# A minibinder against a GSKIP domain-containing protein

The target was a GSKIP domain-containing protein from Eucarida.

Target sequence: MDDQEERVHDEEEWHVEAAAVIQDVKDCVTQMVISSLPSSNTTIFFNLTTRENNTYCIELTASGFRIVGFKYDDSSQPSEDYYETPYALLDTISPMYRESFSSALAAKLLLLAENRSQDNLDCVD

Starting binder sequence: NSPVSPFVLSVVRAILEAMKKFPPADPKVELPKEALRIVLNLMSPQERKQFAEELDKEIERIKKEEKNPELRKNMVQVLKQIKAQ

A model of the two together, with the target as the first chain:
Amino acid sequence: MDDQEERVHDEEEWHVEAAAVIQDVKDCVTQMVISSLPSSNTTIFFNLTTRENNTYCIELTASGFRIVGFKYDDSSQPSEDYYETPYALLDTISPMYRESFSSALAAKLLLLAENRSQDNLDCVD
Amino acid sequence: NSPVSPFVLSVVRAILEAMKKFPPADPKVELPKEALRIVLNLMSPQERKQFAEELDKEIERIKKEEKNPELRKNMVQVLKQIKAQ
């Protein structure tokens, strides 16, 4: 009764969620893949290489994302910090991630401004 | 119920696409203030009003649709900061 939220299909659900996380951040990182560390009905692990080329092993549970190691497939150095989103984790460990929003938005805005200025010059009537 | 300027919609879309690709993890995310100033200076007074109204609509949409409370808070804060420019 108390564990109906953690039924047998939870492990399959974690793999689905892990694939979604990897897809969501693939453009923000050099690599993110599911770790060879064994998953369970409560836990799955990722191996992450940031854009700085730093490596991490990440645990995902109902409590969120947690760094558990600093090389692939290694859970020997668990942090006590949990992150609710992979973005919060990346914001903490990846300076290049922190700059990406501003840089991407600036590029888009400057292109729109250039196109508008050119359109104004070309427009008659 | 005037149609929203295509330029305004393109600017709003650029903001949303950048947040989708690089979701803000901290309300203190650095904004590209010079690029924002350039774009806002190209807007007419009517377009600036439309821009503010479109950002308000997106803020309300995010409050209703984003289920993660921390991401919801950060996205709303980014849009409010942009609106204040």
């Amino acid at each position: 009764m108390d564990d109906q939220e953690e039924r047998v299909h939870d492990e399959e659900e974690w793999h689905v969620e892990a694939a979604a996380v990897i897809q969501d951040v693939k453009d923000c990182v050099t690599q993110m893949v599911i770790s060879s560390l064994p998953s369970s009905n409560t836990t799955i692990f990722f191996n992450l290489t940031t854009r700085e080329n730093n490596t991490y092993c990440i645990e995902l549970t109902a409590s969120g994302f947690r760094i558990v190691g600093f090389k692939y497939d290694d859970s020997s150095q668990p942090s006590e910090d949990y992150y609710e989103t992979p973005y919060a984790l990346l914001d903490t460990i990846s300076p290049m991630y922190r700059e990406s929003f501003s840089s991407a938005l600036a590029a888009k805005l400057l292109l729109l401004a250039e196109n508008r200025s050119q359109d104004n010059l070309d427009c008659v009537d | 119920n005037s149609p929203v300027s295509p330029f305004v919609l393109s600017v709003v879309r650029a903001i949303l696409e950048a947040m989708k690709k690089f979701p803000p993890a901290d309300p203190k995310v650095e904004l590209p203030k010079e690029a924002l100033r350039i774009v806002l200076n190209l807007m007419s007074p009517q377009e600036r009003k439309q821009f503010a109204e479109e950002l308000d609509k997106e803020i309300e949409r995010i409050k209703k649709e984003e289920k993660n409370p921390e991401l919801r808070k950060n996205m709303v804060q980014v849009l409010k900061q942009i609106k204040a420019q």

Every structure described here, and every gain, loss or lack of change in binding, was computed rather than measured.

## The binder's loops and flanking helices

The first step combined D26H, L31K and L42F and gave a far poorer predicted binder. In the starting design, binder D26 sat in a loop near the like-charged target D91, L31 grazed target F101 and S102, and L42 in helix 2 rested against target A113. The variant could not be placed reliably on the target, so there were no new contacts to show which mutation did the damage.

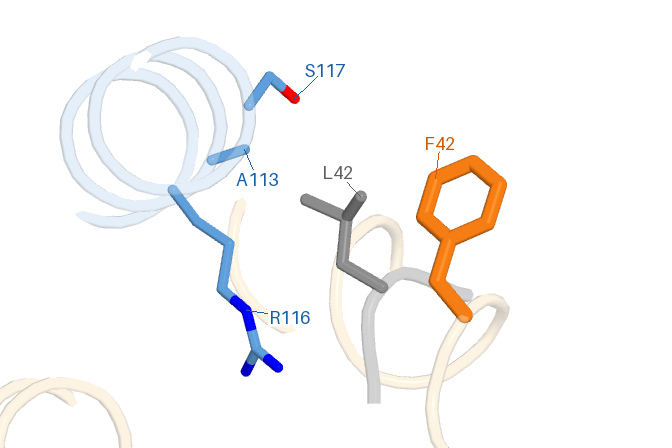
L42F, with the variant laid onto the earlier pose near target A113, R116 and S117; in the close-ups the old side chain is gray, the new one orange and target residues blue. Dashes in these pictures mark polar contacts in a single prediction; some don't hold up in repeat predictions, and the text doesn't count them.

Step 2 introduced E30P and N68V, and the result was a better predicted binder. Both positions lay in binder loops. E30 had only brushed target F101 and S102, and the proline stayed similarly peripheral while also reaching R98. N68 had made glancing contact with target E84 and T85, whereas valine packed against E84. A stiffer loop or the added packing could have helped, but the two were not tested apart. Both mutations entered the parent sequence, the design on which the next mutations were made.

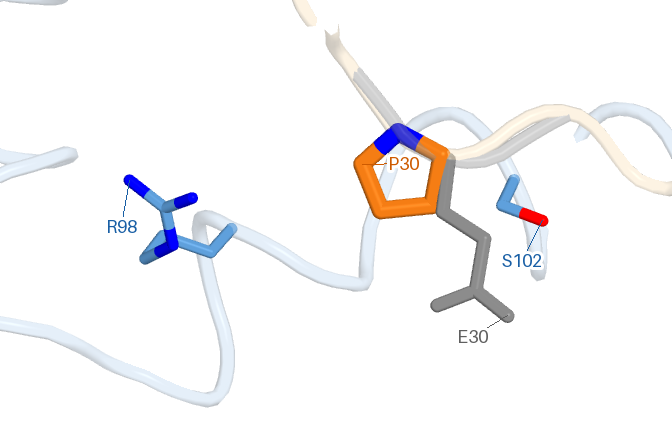
E30P beside target R98 and S102.

With S10A and K21Q, both in helix 1, step 3 left predicted binding about the same. Alanine lay against target L112 just as serine had. Binder K21 had packed against target D27 and formed a salt bridge with it, while the glutamine only skimmed D27, C28 and A104. Either that salt bridge was worth little or the alanine made up for it. The parent sequence was kept.

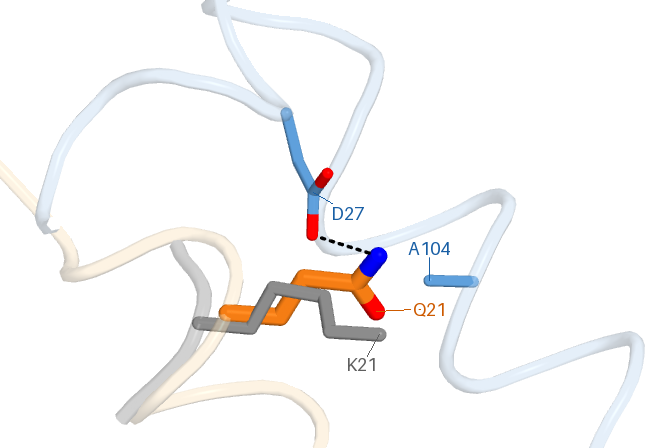
K21Q with target D27 and A104.

## The loop facing target Y87, D91 and F101

Step 4, F22M with P23W and V29W, produced a much poorer predicted binder. Binder F22 had nestled among target C28, Y97, S100, F101 and A104, but methionine found no lasting contact. P23 had packed against target Y87 and made a backbone hydrogen bond to Y97, whereas tryptophan merely grazed Y87. W29 still met target F101, although binder K21, P32 and V78 each lost packing. The loop probably depended on the fit of the phenylalanine ring and the restraint of the proline, but their shares could not be separated.

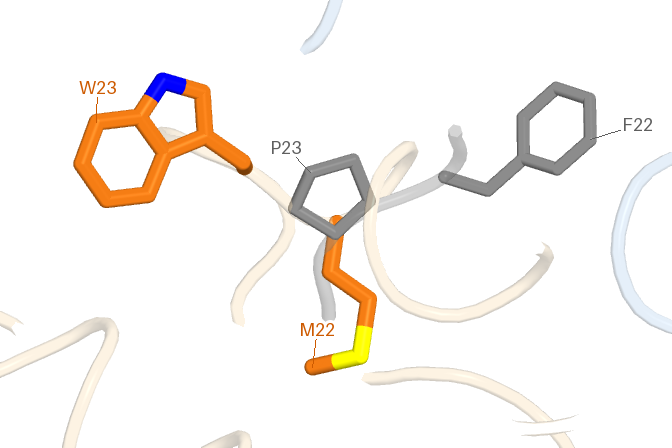
F22M and P23W, with the old binder laid onto the new pose and no target residue near enough to draw.

P23D and E70G followed in step 5 and also made a far poorer predicted binder. The aspartate lay against target Y87 and A88, but the backbone hydrogen bond to Y97 was gone. Binder A25 also lost its packing against target D91, as did binder K21 against target D27. Glycine removed the charge that binder E70 had held near target E84, though it may have weakened helix 4. The new aspartate, meanwhile, brought a negative charge to an already acidic part of the target.

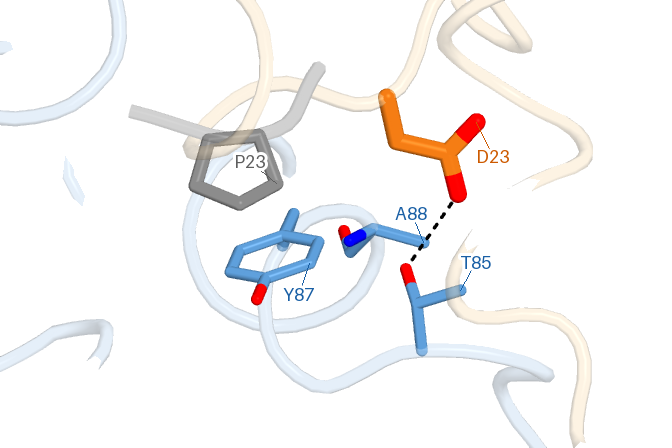
P23D near target T85, Y87 and A88, with the old binder laid onto the new pose.

Step 6 brought together S10A, D26N and V29A, yielding a better predicted binder. Where binder D26 had faced target D91 with the same charge, the neutral asparagine formed a hydrogen bond to it. A10 kept the contact with target L112, and A29 gave up the valine's contact with target F101. Turning a repulsion into a hydrogen bond was the most plausible explanation, although D26N was never tried alone. All three mutations were carried forward.

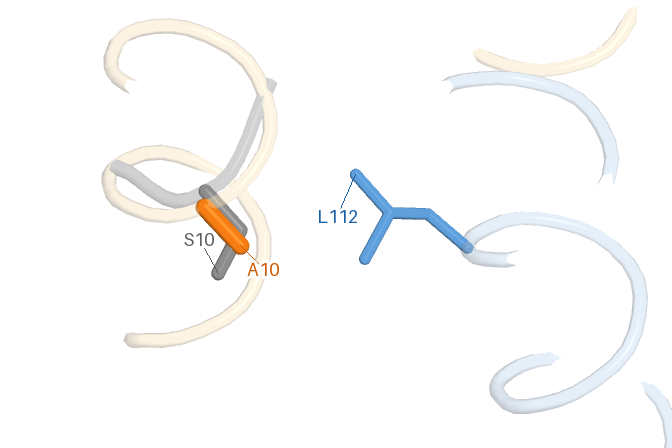
S10A next to target L112.

## Along the target helix from F101 to R116

In step 7, K21A and P32L made the design a far poorer predicted binder. Binder P32, in the loop leading into helix 2, had sat against target S102, L105 and A106. Leucine met F101, S102 and L105 instead, and A21 no longer reached target D27. The intervening loop also rearranged its contacts: binder P24 settled against target Y87 and Y97, A25 left target Y87 and D91 for F101, and N26 lost its hydrogen bond. The cost therefore seemed to extend beyond the mutated sites.

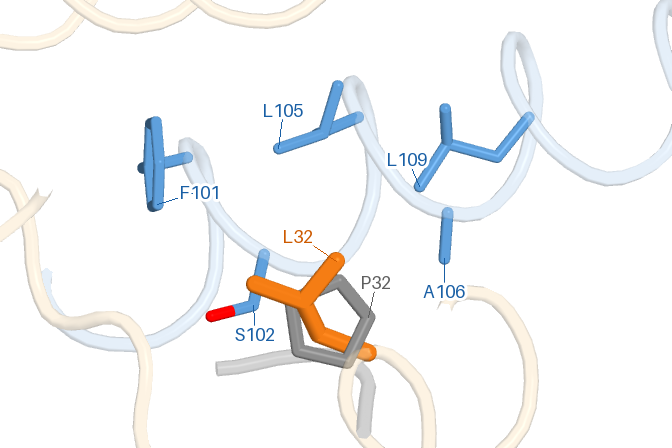
P32L among target F101, S102, L105, A106 and L109.

Pairing F7K with P32M in step 8 likewise gave a much poorer predicted binder. F7, in binder helix 1, had covered target L112 and R116. Lysine abandoned L112 and placed its positive charge beside the arginine, which was probably unfavorable. Methionine at position 32 behaved like the leucine, exchanging target A106 for F101. The salt bridge from binder E47 to target R116 disappeared, along with the hydrogen bond from binder N26 to target D91.

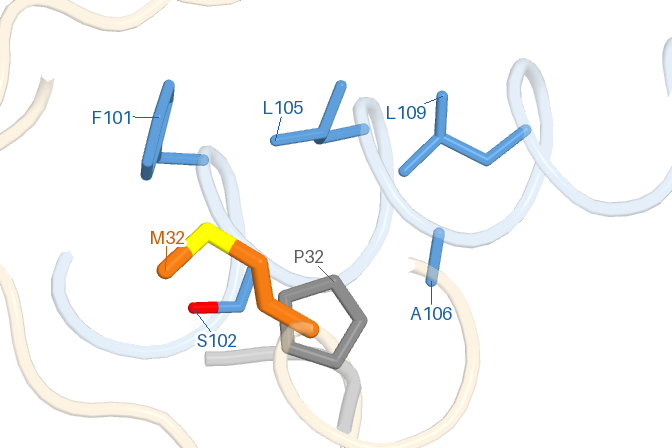
P32M with target F101, S102, L105, A106 and L109.

Step 9 tried P32E and E70D, and this variant was a poorer predicted binder. The new glutamate made a backbone hydrogen bond to target S102 and stayed against A106, but no longer packed against L105. D70 preserved both the contact and the charge conflict with target E84. A salt bridge appeared between binder K21 and target D27, yet the polar gains apparently did not repay the loss of the proline's compact, nonpolar fit.

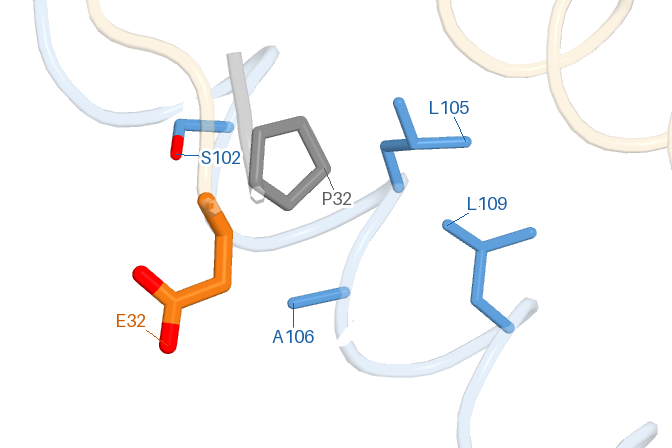
P32E beside target S102, L105, A106 and L109.

Two tyrosines in helix 1, F7Y and I15Y, made step 10 a far poorer predicted binder. In the parent sequence, F7 lay against target L112 and R116, and I15 against target L105. No dependable bound arrangement emerged for the variant. A large ring with a polar tip may have been hard to accommodate against L105, but that remained a guess.

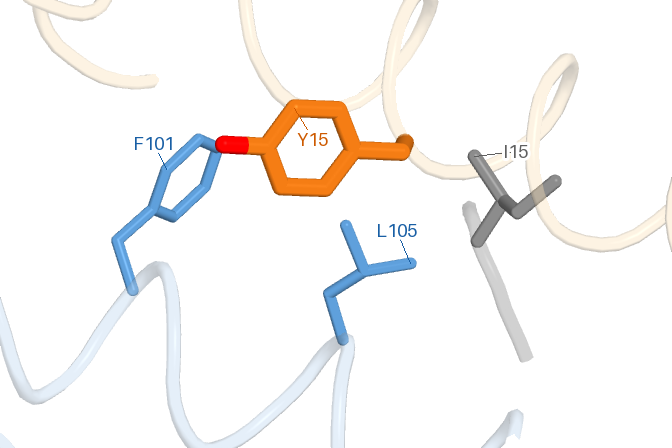
I15Y near target F101 and L105.

Step 11 combined F7M, L36K and V39K, again giving a much poorer predicted binder. L36 and V39 in binder helix 2 had both packed against target L109, while F7 covered target L112 and R116. This variant also lacked a trustworthy placement. Burying two lysines against a leucine would be expected to cost a great deal, though a contribution from the methionine could not be excluded.

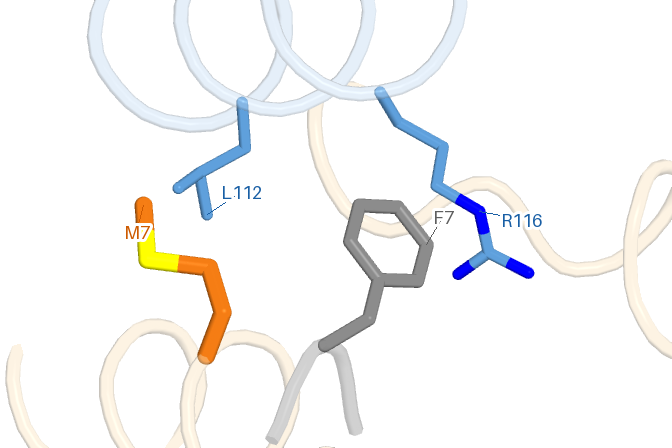
F7M near target L112 and R116, with the variant laid onto the earlier pose.

F7W and P32Q, in step 12, resulted in a poorer predicted binder. Tryptophan retained target L112 and R116 and extended to A113, and binder A18 picked up target A104. Glutamine kept target S102 and A106 but, like glutamate, let go of L105. Binder N26 also lost its hydrogen bond to target D91. These contacts pointed more to position 32 than to position 7.

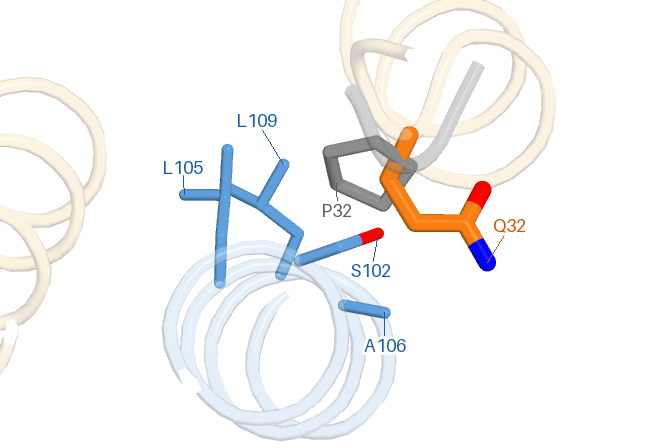
P32Q with target S102, L105, A106 and L109.

When step 13 paired F7W with A35Y, the variant was neither a better nor a poorer predicted binder. W7 occupied the same target surface as phenylalanine, and Y35 in helix 2 met target A106, L109 and L110 just as alanine had. Binder A18 gained target A104, while binder A10 lost target L112. Both sites seemed to accept a large aromatic side chain without profiting from it, which strengthened the suspicion against P32Q in the previous step. The parent sequence remained that of step 6.

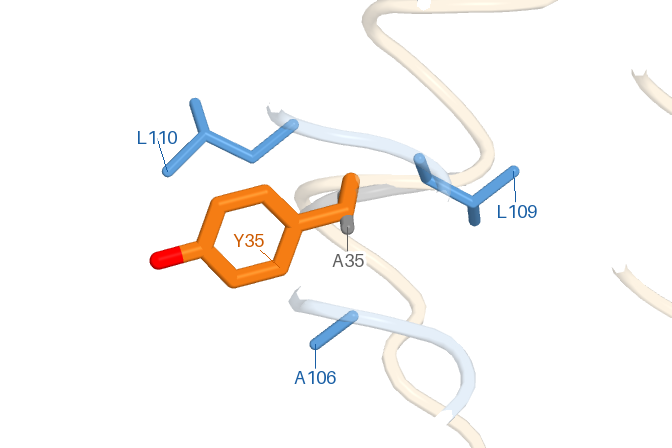
A35Y against target A106, L109 and L110.

## The patch around target E84 and Y87, and the helical core

Step 14 made the mutations A25H and E70R and returned a poorer predicted binder. Binder A25 had fitted against target Y87 and D91, but histidine held only Y87. Nearby, binder P23 lost both its packing against Y87 and its backbone hydrogen bond to target Y97, suggesting that the larger side chain had displaced the loop. Arginine could in principle have paired with target E84, but it made no persistent contact with the target.

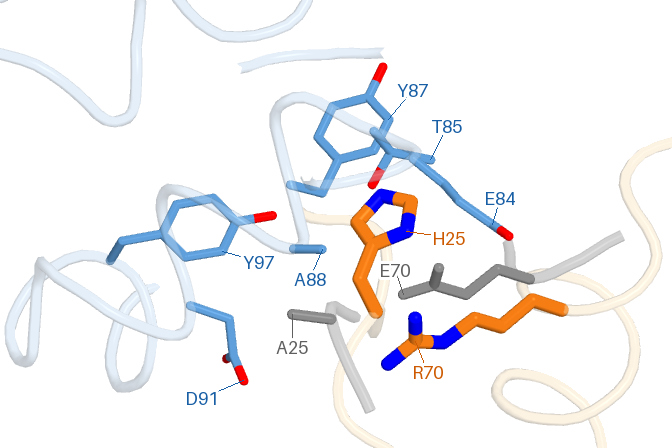
A25H and E70R with target E84, T85, Y87, A88, D91 and Y97.

The combination of A18V, I38Y and E70K in step 15 was a far poorer predicted binder. In helix 1, valine added target A104 and K108 to the alanine's contacts with F101 and L105. In helix 2, tyrosine packed against target L110 and A113, which isoleucine had scarcely reached. K70 only brushed target E84, and binder N26 lost its hydrogen bond. The contacts did not readily explain so large a drop, although extra bulk at position 18 may have crowded the helices.

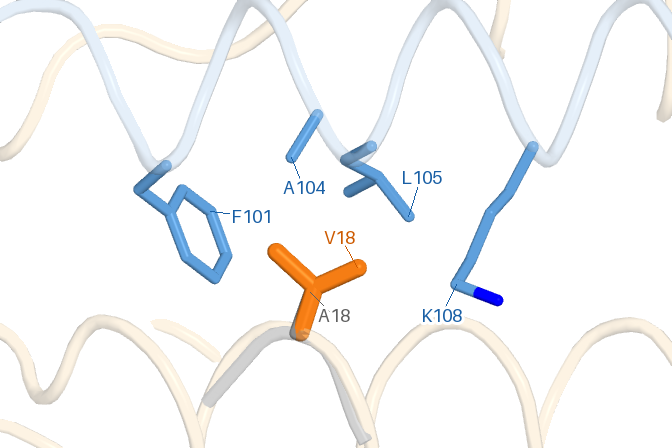
A18V among target F101, A104, L105 and K108.

Step 16, with A25V and L36V, gave a much poorer predicted binder as well. V25 kept target Y87 and D91 and added A88, and binder F22 regained target Y97, but the hydrogen bond from binder N26 to target D91 was lost. Shortening L36 left it almost out of reach of target L109. Looser hydrophobic packing, a crowded loop or both could have been responsible.

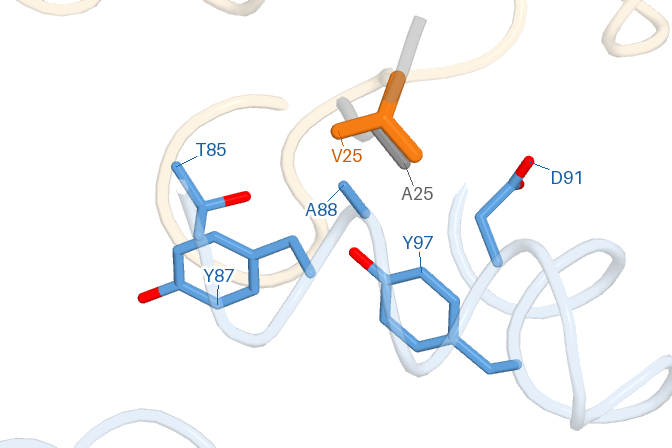
A25V near target T85, Y87, A88, D91 and Y97.

## The rim at target D27

In step 17, K21Q and M75Y produced a better predicted binder. This time the glutamine stayed against target D27 and hydrogen-bonded to it. Binder F22 also reached D27, and binder P24 packed against target F101. Position 75, in helix 4, had no consistent target contact as either methionine or tyrosine, so any effect was presumably through the binder's own fold. Because K21Q had been part of a neutral pair in step 3, any benefit from it may have depended on Y75 or on the mutations acquired in between. Both mutations were kept.

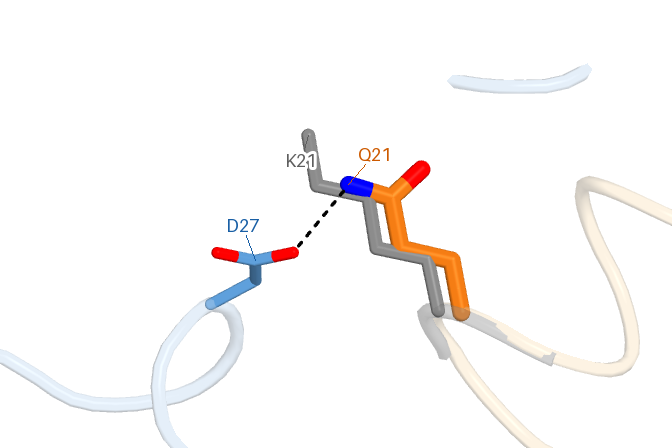
K21Q beside target D27.

## The whole interface

The design from step 17 was the best overall and a far better predicted binder than the starting design, with a confidently modelled interface. It carried S10A, K21Q, D26N, V29A, E30P, N68V and M75Y.

Final binder sequence: NSPVSPFVLAVVRAILEAMKQFPPANPKAPLPKEALRIVLNLMSPQERKQFAEELDKEIERIKKEEKVPELRKNYVQVLKQIKAQ

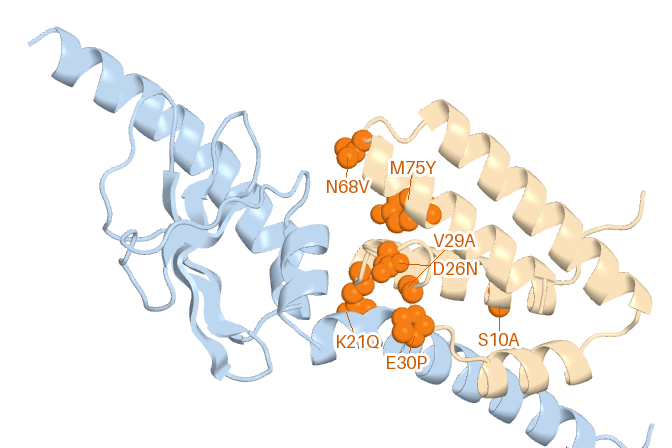
The final complex, with the target in pale blue, the binder in pale orange and the side chains that differ from the start as orange spheres.

The predictions favored a closely fitted nonpolar face against target F101, L105, L109 and L112. Binder I15, A18, M19, L36, V39 and V78 supplied much of it, with F22 at one end and an aromatic residue at position 7 at the other, where tryptophan was tolerated as well as phenylalanine. Salt bridges from binder E17 to target K108 and from binder E47 to target R116 flanked this face. In the binder's loop, the models preferred proline at positions 23 and 32 and a small alanine at 25. Every variant that replaced one of these fared worse, although each also carried another mutation.

Opposite target D27 and D91, the predictions favored neutral amides at binder positions 21 and 26, though the N26 hydrogen bond was easily lost and was not among the final model's clear contacts. They disfavored variants with lysine facing target L109 or R116, a shorter side chain at binder position 36, or more bulk at 15, 18 or 25. Variants with a positive charge opposite target E84 brought no gain either, and touching more of the target did not in itself make a better predicted binder.